# Reading the interface of a minibinder for a Thermoprotei hydrolase

The starting design is an 83-residue minibinder that lays two helices against oxidized purine nucleoside triphosphate hydrolase from Thermoprotei.

Target sequence: MWTATLCYPMRGSEVLLIYKRRGFGAGKYNGVGGKIEPNEDMWTGVKREVKEEVGLELLQVTYKGVLEFYAEEDVPDIIVHVFTSTRFRGDPKPSEEAIPQWFKIDKLPFDLMWEDDKIWLPHVLAGKTIYGRFWFKKDYSKMLSYKLDVYQ

Starting binder sequence: SRRHLLEDVFAFFNEFGDEKSREKRYANLLTEAFIKLMKGKISEDEFLEEYRKIAKKVKDKEVKDIIFDFVKEAKEKVKKERQ

In silico complex, binder last:
């Protein structure tokens, strides 16, 4: 089981996504993030990961909730803490792992994203807080079911 | 209800966990208790008691008071929902 952060930097009507070049999720667009380190809190982790992946210094983050991903087991395989940010410094830079790109919030490339994103991400970008549970096949090739709770 | 408590914790995290906490070692304990609550591993009362115990250990008075105020307000809401 892994615990990770995702951050969606936003400006005006746009959101920053990364195109994953390598590893889990290669070939897809995703939020900016990664694994939380041992003994690292999620606020420190999200700021560190965004700096490492795209070179942005987040000046604030807003907590938007939790995603649990089940890979055909009764316990979560991955737990993700979701954040947005509207105050950050610097311009996004590509890395060996990721190519950043701004998208209009109403024109997201869902066909090139994980199957679950279209279910929960619009709520987050509209300012809602969420608790999502998503059941996938072991190889993550297909989403089998989900439950989503949306909060103000 | 559990739904309402989760909403209160989300709001608390935005107040507590961003720029104002100086005592990061307690942030992990608060997060662990929150995850246990979301998973149903502990009750609402057990969750709030864990937060109260963590707050007792916090040395920074501002941080301590923020956690205690959250616990007090959340307990009142849980009590009202049971009536």

On the binder's first helix, Arg3, Glu7 and Phe10 gather around target Tyr151, while Phe10, Phe13 and Asn14 meet target Tyr63, and Asp18 forms a salt bridge with target Lys47. On the second, Ala27 and Asn28 face the target loop containing Asp41, and Met38 rests on target Val66 and Tyr131.

All structures and binding changes here come from computer prediction, not from experiments. Each design is made from and compared with the best so far, called the template.

## 1. Lys39Ala

What happens when Lys39Ala shortens a side chain on the binder's second helix?

Result: A large gain is predicted, and this design becomes the template. Lys39 only grazes target Met1, Glu68, Pro76 and Ile79, whereas alanine settles against Met1. Binder Thr31 also gains contact with target Asp41, and binder Phe34 with target Val66. Removing a long, charged side chain may let the helix sit closer.

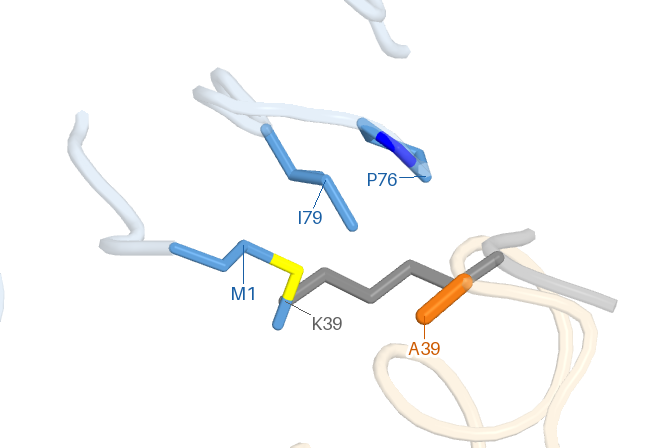
Lys39Ala near target Met1, Pro76 and Ile79, with the old binder overlaid on the new pose, the old side chain gray, the new one orange and target residues blue. Each close-up shows one of several predicted models, with close polar atoms joined by dashes; the text goes by what most predictions agree on, which may be fewer bonds.

## 2. Phe13Gln

How does Phe13Gln, an amide for a ring on the first helix, fare?

Result: It is predicted to weaken binding greatly. Phe13 lies against target Met42, Trp43 and Tyr63, and glutamine keeps only Trp43. A flexible, polar side chain probably covers this hydrophobic patch poorly.

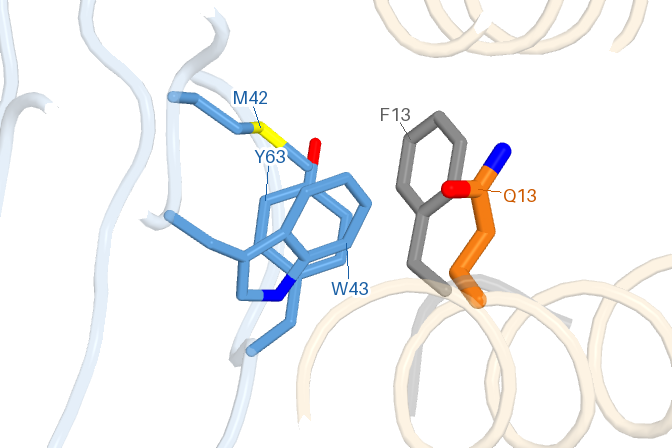
Phe13Gln beside target Met42, Trp43 and Tyr63.

## 3. Asn28Leu + Phe34Arg

What follows from Asn28Leu + Phe34Arg, both on the second helix?

Result: The predicted loss is large. In the template, Asn28 hydrogen-bonds to the backbone of target Asn39 and Asp41, and Phe34 touches target Val66 and His81. The variant cannot be placed reliably, so its contacts are unknown. Leucine's side chain cannot hydrogen-bond, and arginine brings charge to a largely nonpolar contact; either or both could be responsible.

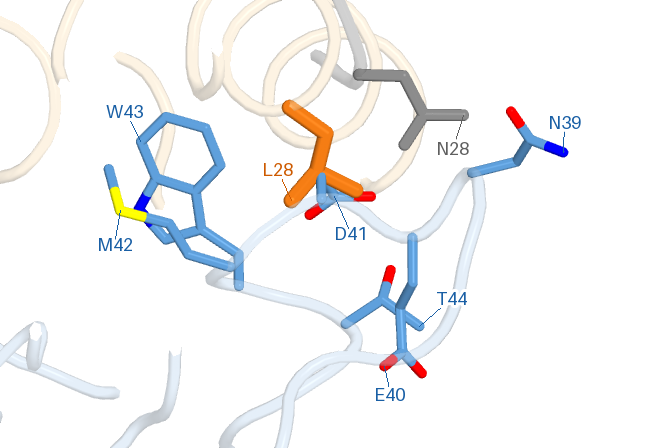
Asn28Leu, overlaid on the earlier design's pose, near target Asn39 through Thr44.

## 4. Leu6Ile + Lys24Pro

What does Leu6Ile + Lys24Pro, one substitution on each helix, do?

Result: The pair is predicted to improve binding, and both enter the template. Binder residue 6 moves from target Tyr131 to Tyr151, while Pro24, like the lysine before it, only skims the target near Asp41. Binder Glu7 and Asn28 gain hydrogen bonds to the backbone of target Gln152 and Glu40 respectively, though binder Phe10 trades target Val66 and Tyr151 for Thr129. This comparison alone cannot divide the credit.

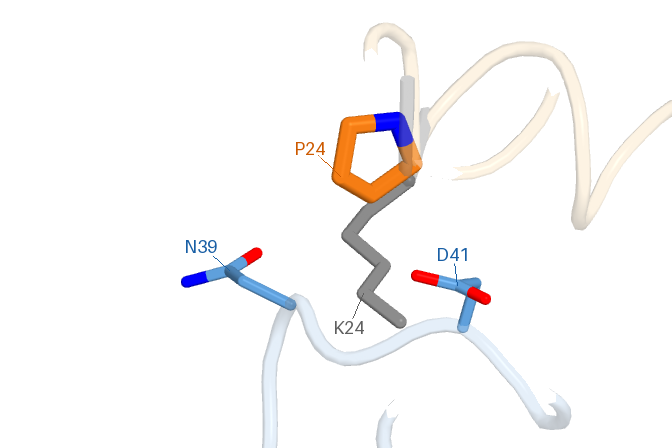
Lys24Pro near target Asn39 and Asp41, with the old binder overlaid on the new pose.

## 5. Ile6Leu

What if Ile6Leu restores the leucine while binder Pro24 stays?

Result: Binding is predicted to weaken sharply. Leucine returns from target Tyr151 to Tyr131, binder Glu7 loses its hydrogen bond to target Gln152, and binder Phe10 leaves target Gly65. This isolates Ile6 as important in the template. Its branching close to the backbone may help align the first helix on the target's strands.

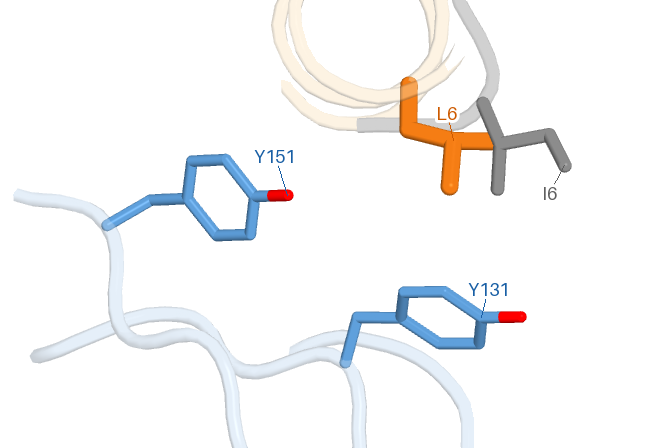
Ile6Leu near target Tyr131 and Tyr151, with the old binder overlaid on the new pose.

## 6. Ala39Met

How does the second helix respond to a longer, nonpolar side chain with Ala39Met?

Result: The substitution is predicted to impair binding. In the current template Ala39 touches target Tyr131. Methionine does too, without finding another partner, and binder Asn28 loses its hydrogen bond to target Glu40. Since lysine also fares worse than alanine here, size looks like a shared problem.

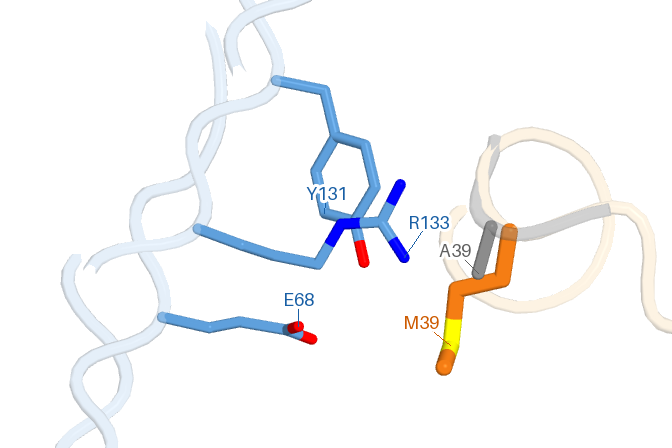
Ala39Met with target Glu68, Tyr131 and Arg133.

## 7. Phe13Tyr

Does the hydroxyl added by Phe13Tyr make a difference?

Result: Predicted binding is about the same, and the template keeps Phe13. Tyrosine covers the same target residues, Met42, Trp43 and Tyr63, although binder Thr31 loses touch with Met42. Set beside the glutamine design, this suggests that the aromatic ring is what suits the patch.

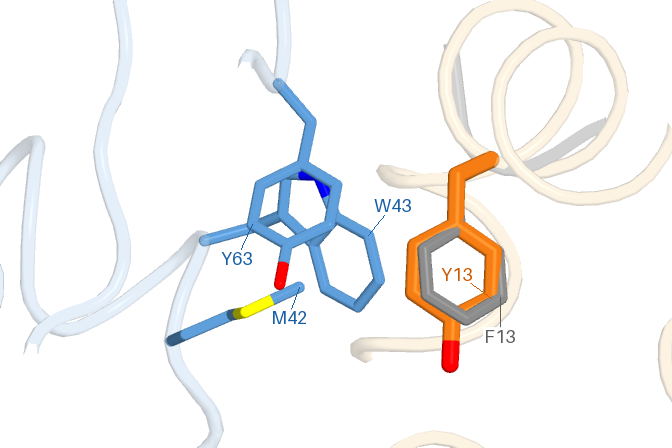
Phe13Tyr beside target Met42, Trp43 and Tyr63.

## 8. Glu7Leu + Ala39Ser

What comes of Glu7Leu + Ala39Ser, which removes a charge from one helix and adds a hydroxyl to the other?

Result: No clear change is predicted, and neither is carried forward. Leu7 still touches target Tyr151 and Gln152 but lacks glutamate's hydrogen bond to the Gln152 backbone. Ser39 meets target Tyr131 as alanine does. Both may be tolerated, or their effects may cancel.

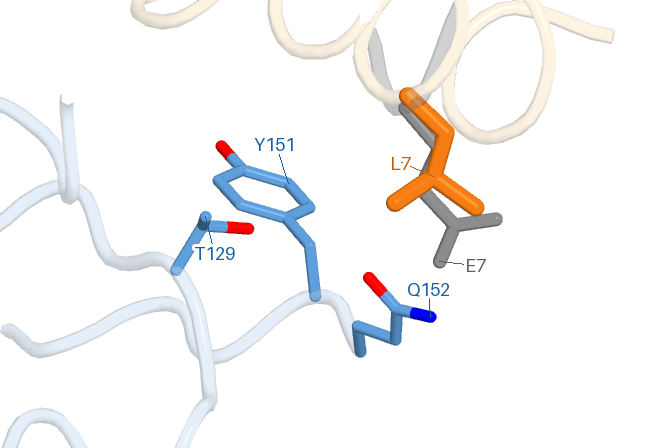
Glu7Leu with target Thr129, Tyr151 and Gln152.

## 9. Phe10Asn

What happens when Phe10Asn puts a small amide in the middle of the first helix?

Result: It is predicted to impair binding severely. Phe10 spans target Tyr63, Gly65 and Thr129. Asparagine hydrogen-bonds to target Thr129 and the Gln152 backbone but gives up Tyr63 and Gly65. The binder also shifts, and its Phe13 leaves target Met42. The new polar bonds apparently cannot replace the ring's broad contact.

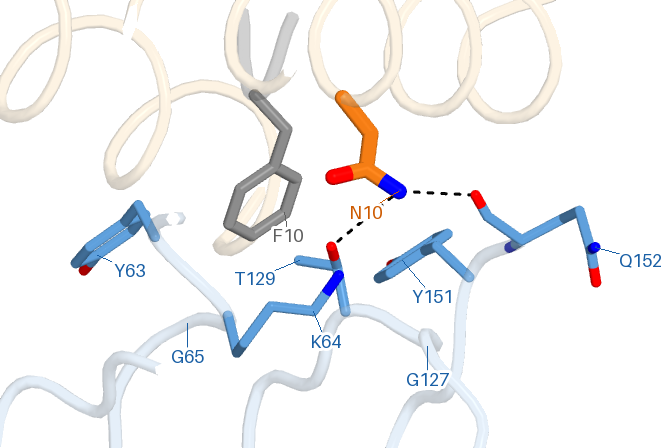
Phe10Asn among target residues including Tyr63, Gly65, Thr129 and Gln152.

## 10. Glu7Leu

How does Glu7Leu behave alone?

Result: Binding is predicted to stay much as it is, so Glu7 remains. Leucine touches target Gln152 but loses the backbone hydrogen bond and the contact with Tyr151, while binder Phe10 picks up target Lys64 and Tyr151. Glutamate's hydrogen bond seems dispensable, perhaps because nearby packing compensates.

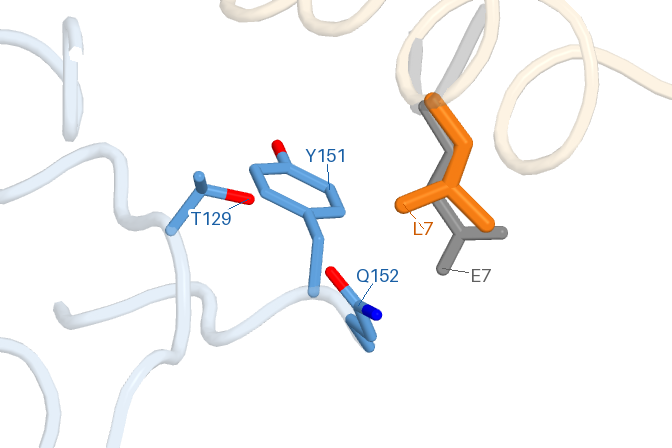
Glu7Leu near target Thr129, Tyr151 and Gln152.

## 11. Asn14Leu + Ile35Ser

Where does Asn14Leu + Ile35Ser lead, making the first helix less polar and the second more so?

Result: It leads to a large predicted loss. Asn14 lies against target Thr62 and Tyr63 and hydrogen-bonds to the Tyr63 backbone, whereas leucine merely brushes Thr62. Ile35 rests on target Val66, which serine scarcely reaches. The salt bridge from binder Asp18 to target Lys47 also disappears. Both sites lose contact, so neither substitution can be singled out.

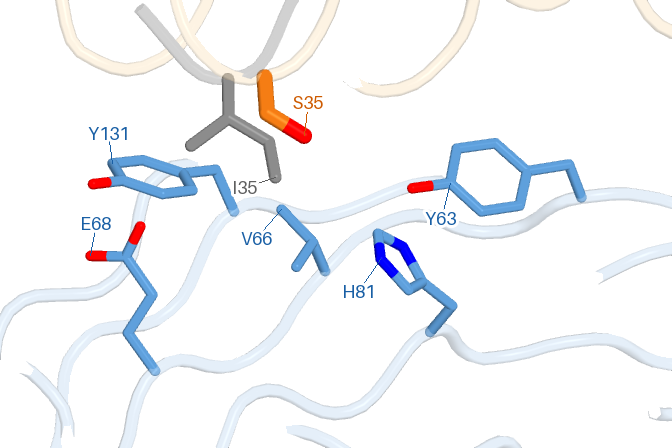
Ile35Ser with target Tyr63, Val66, Glu68, His81 and Tyr131.

## 12. Phe10Tyr + Asn28Trp

What is the effect of enlarging a side chain on each helix with Phe10Tyr + Asn28Trp?

Result: Predicted binding holds about level, and the template stands. Tyr10 keeps the ring's contacts and adds a hydrogen bond to the backbone of target Ile130. Trp28 retains the bond to target Glu40 and spreads over target Thr3, Ile36, Asp41, Met42 and His81. Meanwhile binder Glu7 loses target Tyr151, and binder Phe13 loses target Met42, which may offset the additions.

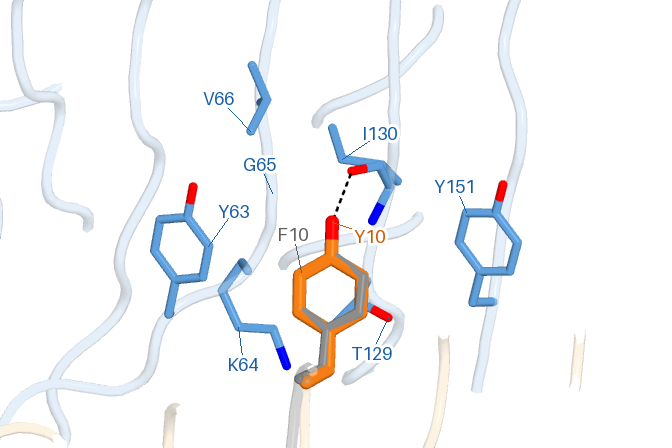
Phe10Tyr among target residues including Tyr63, Gly65, Thr129 and Ile130.

## 13. Phe10Leu

How does Phe10Leu, hydrophobic but not aromatic, compare?

Result: It is predicted to weaken binding. Leucine keeps target Tyr63 and Thr129 and reaches Tyr151, but loses Gly65, and binder Glu7 no longer hydrogen-bonds to target Gln152. Glycine leaves a strand's backbone exposed, and a flat ring probably covers that surface better than a branched chain.

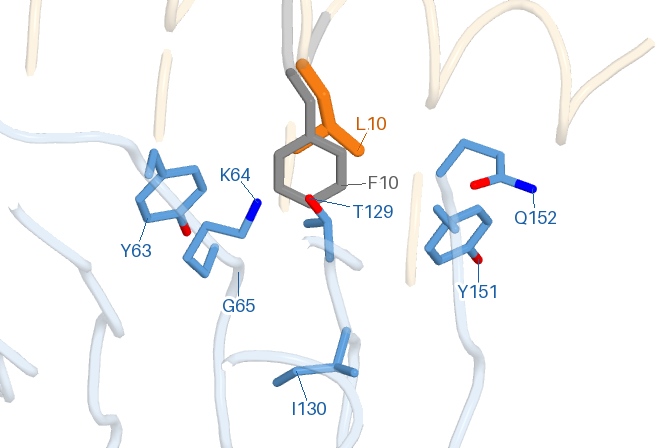
Phe10Leu among target residues including Tyr63, Gly65, Thr129 and Tyr151.

## 14. Phe10Thr

And what of Phe10Thr, with a short side chain bearing a hydroxyl?

Result: A loss is predicted. Threonine holds on to target Thr129 but not Tyr63 or Gly65, and binder Asn28 loses its bond to target Glu40. Asparagine, leucine and threonine all miss Gly65, supporting the inference that this position favors a ring.

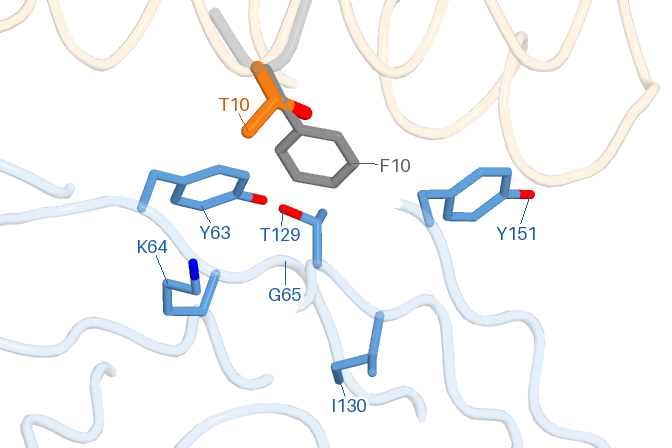
Phe10Thr among target residues including Tyr63, Gly65 and Thr129.

## 15. Lys20Leu

What does Lys20Leu do toward the end of the first helix?

Result: It is predicted to strengthen binding and joins the template. Both side chains lie against target Trp43, and no contact changes elsewhere, so the contacts alone do not explain the gain. Leucine may simply offer the indole ring a less flexible, more hydrophobic partner.

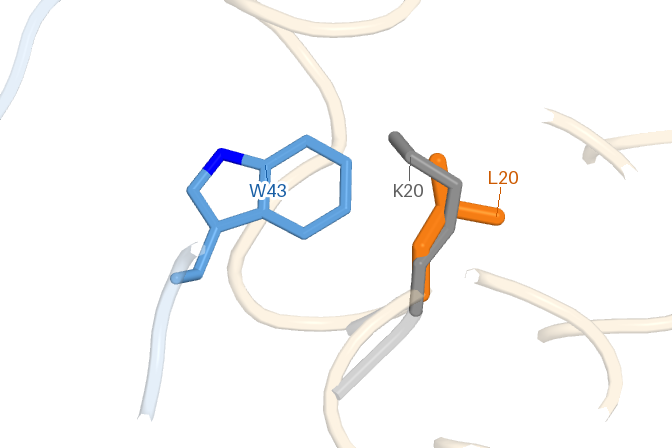
Lys20Leu beside target Trp43.

## 16. Ala39Ser

How does Ala39Ser fare as a single substitution?

Result: Little or no change is predicted, and alanine stays. Either residue touches target Tyr131. With lysine and methionine both disfavored, smallness appears to matter more here than polarity.

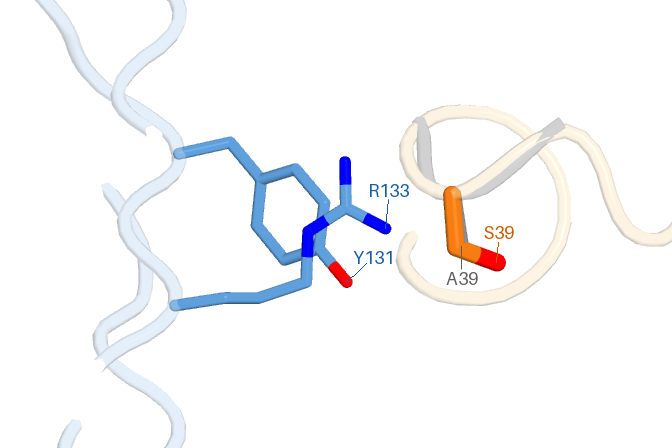
Ala39Ser near target Tyr131 and Arg133.

## 17. Arg25Lys

What happens when Arg25Lys exchanges one positive side chain for another on the second helix?

Result: Predicted binding is essentially unchanged, and the substitution is not kept. Neither residue makes lasting contact with the target, which probably explains the indifference.

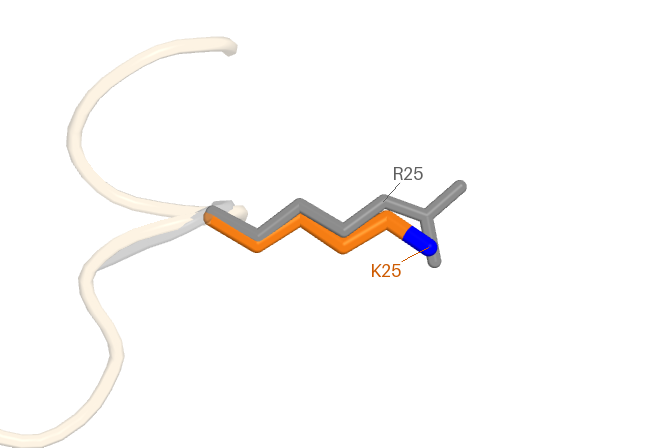
Arg25Lys, with no target residue near enough to draw.

## 18. Arg3Lys

What about the same exchange on the first helix, Arg3Lys?

Result: The design is predicted to bind about as well as the template, which retains Arg3. Lysine lacks arginine's hydrogen bond to the backbone of target Val150 but still leans on Tyr151. That bond, near the binder's tip, seems to contribute little.

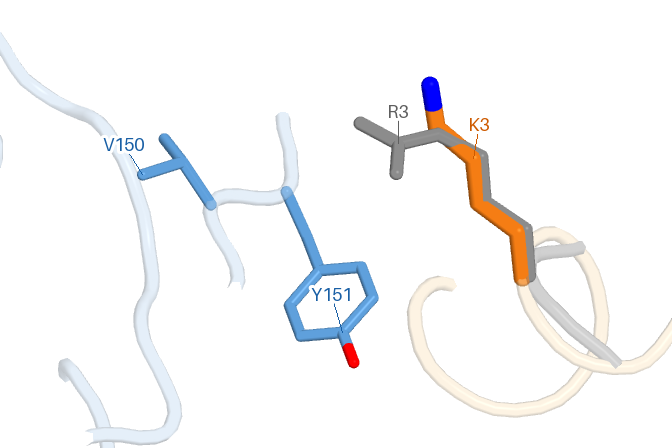
Arg3Lys beside target Val150 and Tyr151.

## 19. Tyr26Leu

Does replacing a ring on the second helix with Tyr26Leu alter binding?

Result: Neither a gain nor a loss is predicted, and Tyr26 stays. The position has no consistent target partner with either side chain, so the interface probably does not depend on it.

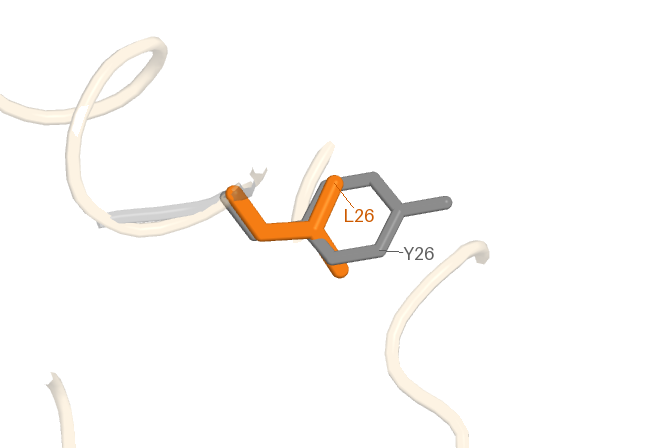
Tyr26Leu, with no target residue near enough to draw.

## What the target wants from a binder

The best overall is design 15, which carries Leu6Ile + Lys20Leu + Lys24Pro + Lys39Ala. It is predicted to bind far better than the start, and its interface is modelled with confidence.

Final binder sequence: SRRHLIEDVFAFFNEFGDELSREPRYANLLTEAFIKLMAGKISEDEFLEEYRKIAKKVKDKEVKDIIFDFVKEAKEKVKKERQ

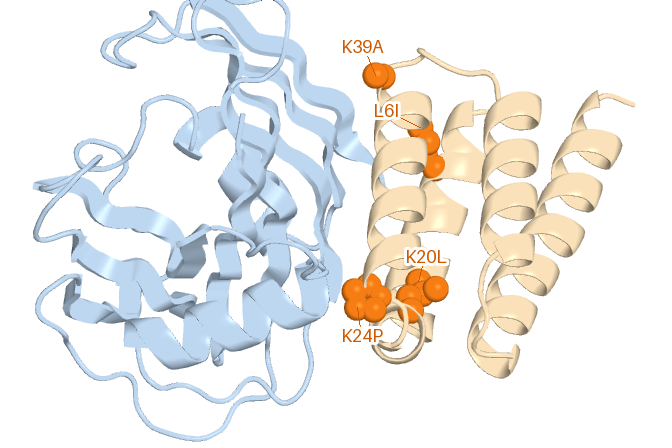
The whole final complex, with the target pale blue, the binder pale orange and the side chains that differ from the start as orange spheres.

On the binder's first helix, the predictions favor aromatic rings at position 10, over target Tyr63, Gly65 and Thr129, and at position 13, against target Met42, Trp43 and Tyr63. Phenylalanine serves at both, and tyrosine appears tolerated, though at position 10 it is seen only alongside Trp28. Flanking these rings, isoleucine is preferred to leucine at position 6, by target Tyr151, and leucine to lysine at position 20, by target Trp43.

On the second helix, the predictions favor a small residue, alanine or serine, at position 39 beside target Tyr131. They also support keeping hydrogen bonds to the target backbone from binder positions 14 and 28, and hydrophobic bulk at 34 and 35, although that evidence comes only from paired substitutions. Binder positions 3, 7, 25 and 26 accept the alternatives tried.

The predictions argue against giving up the ring at 10 or 13, placing a long side chain at 39, or stripping out backbone hydrogen bonds and hydrophobic packing together.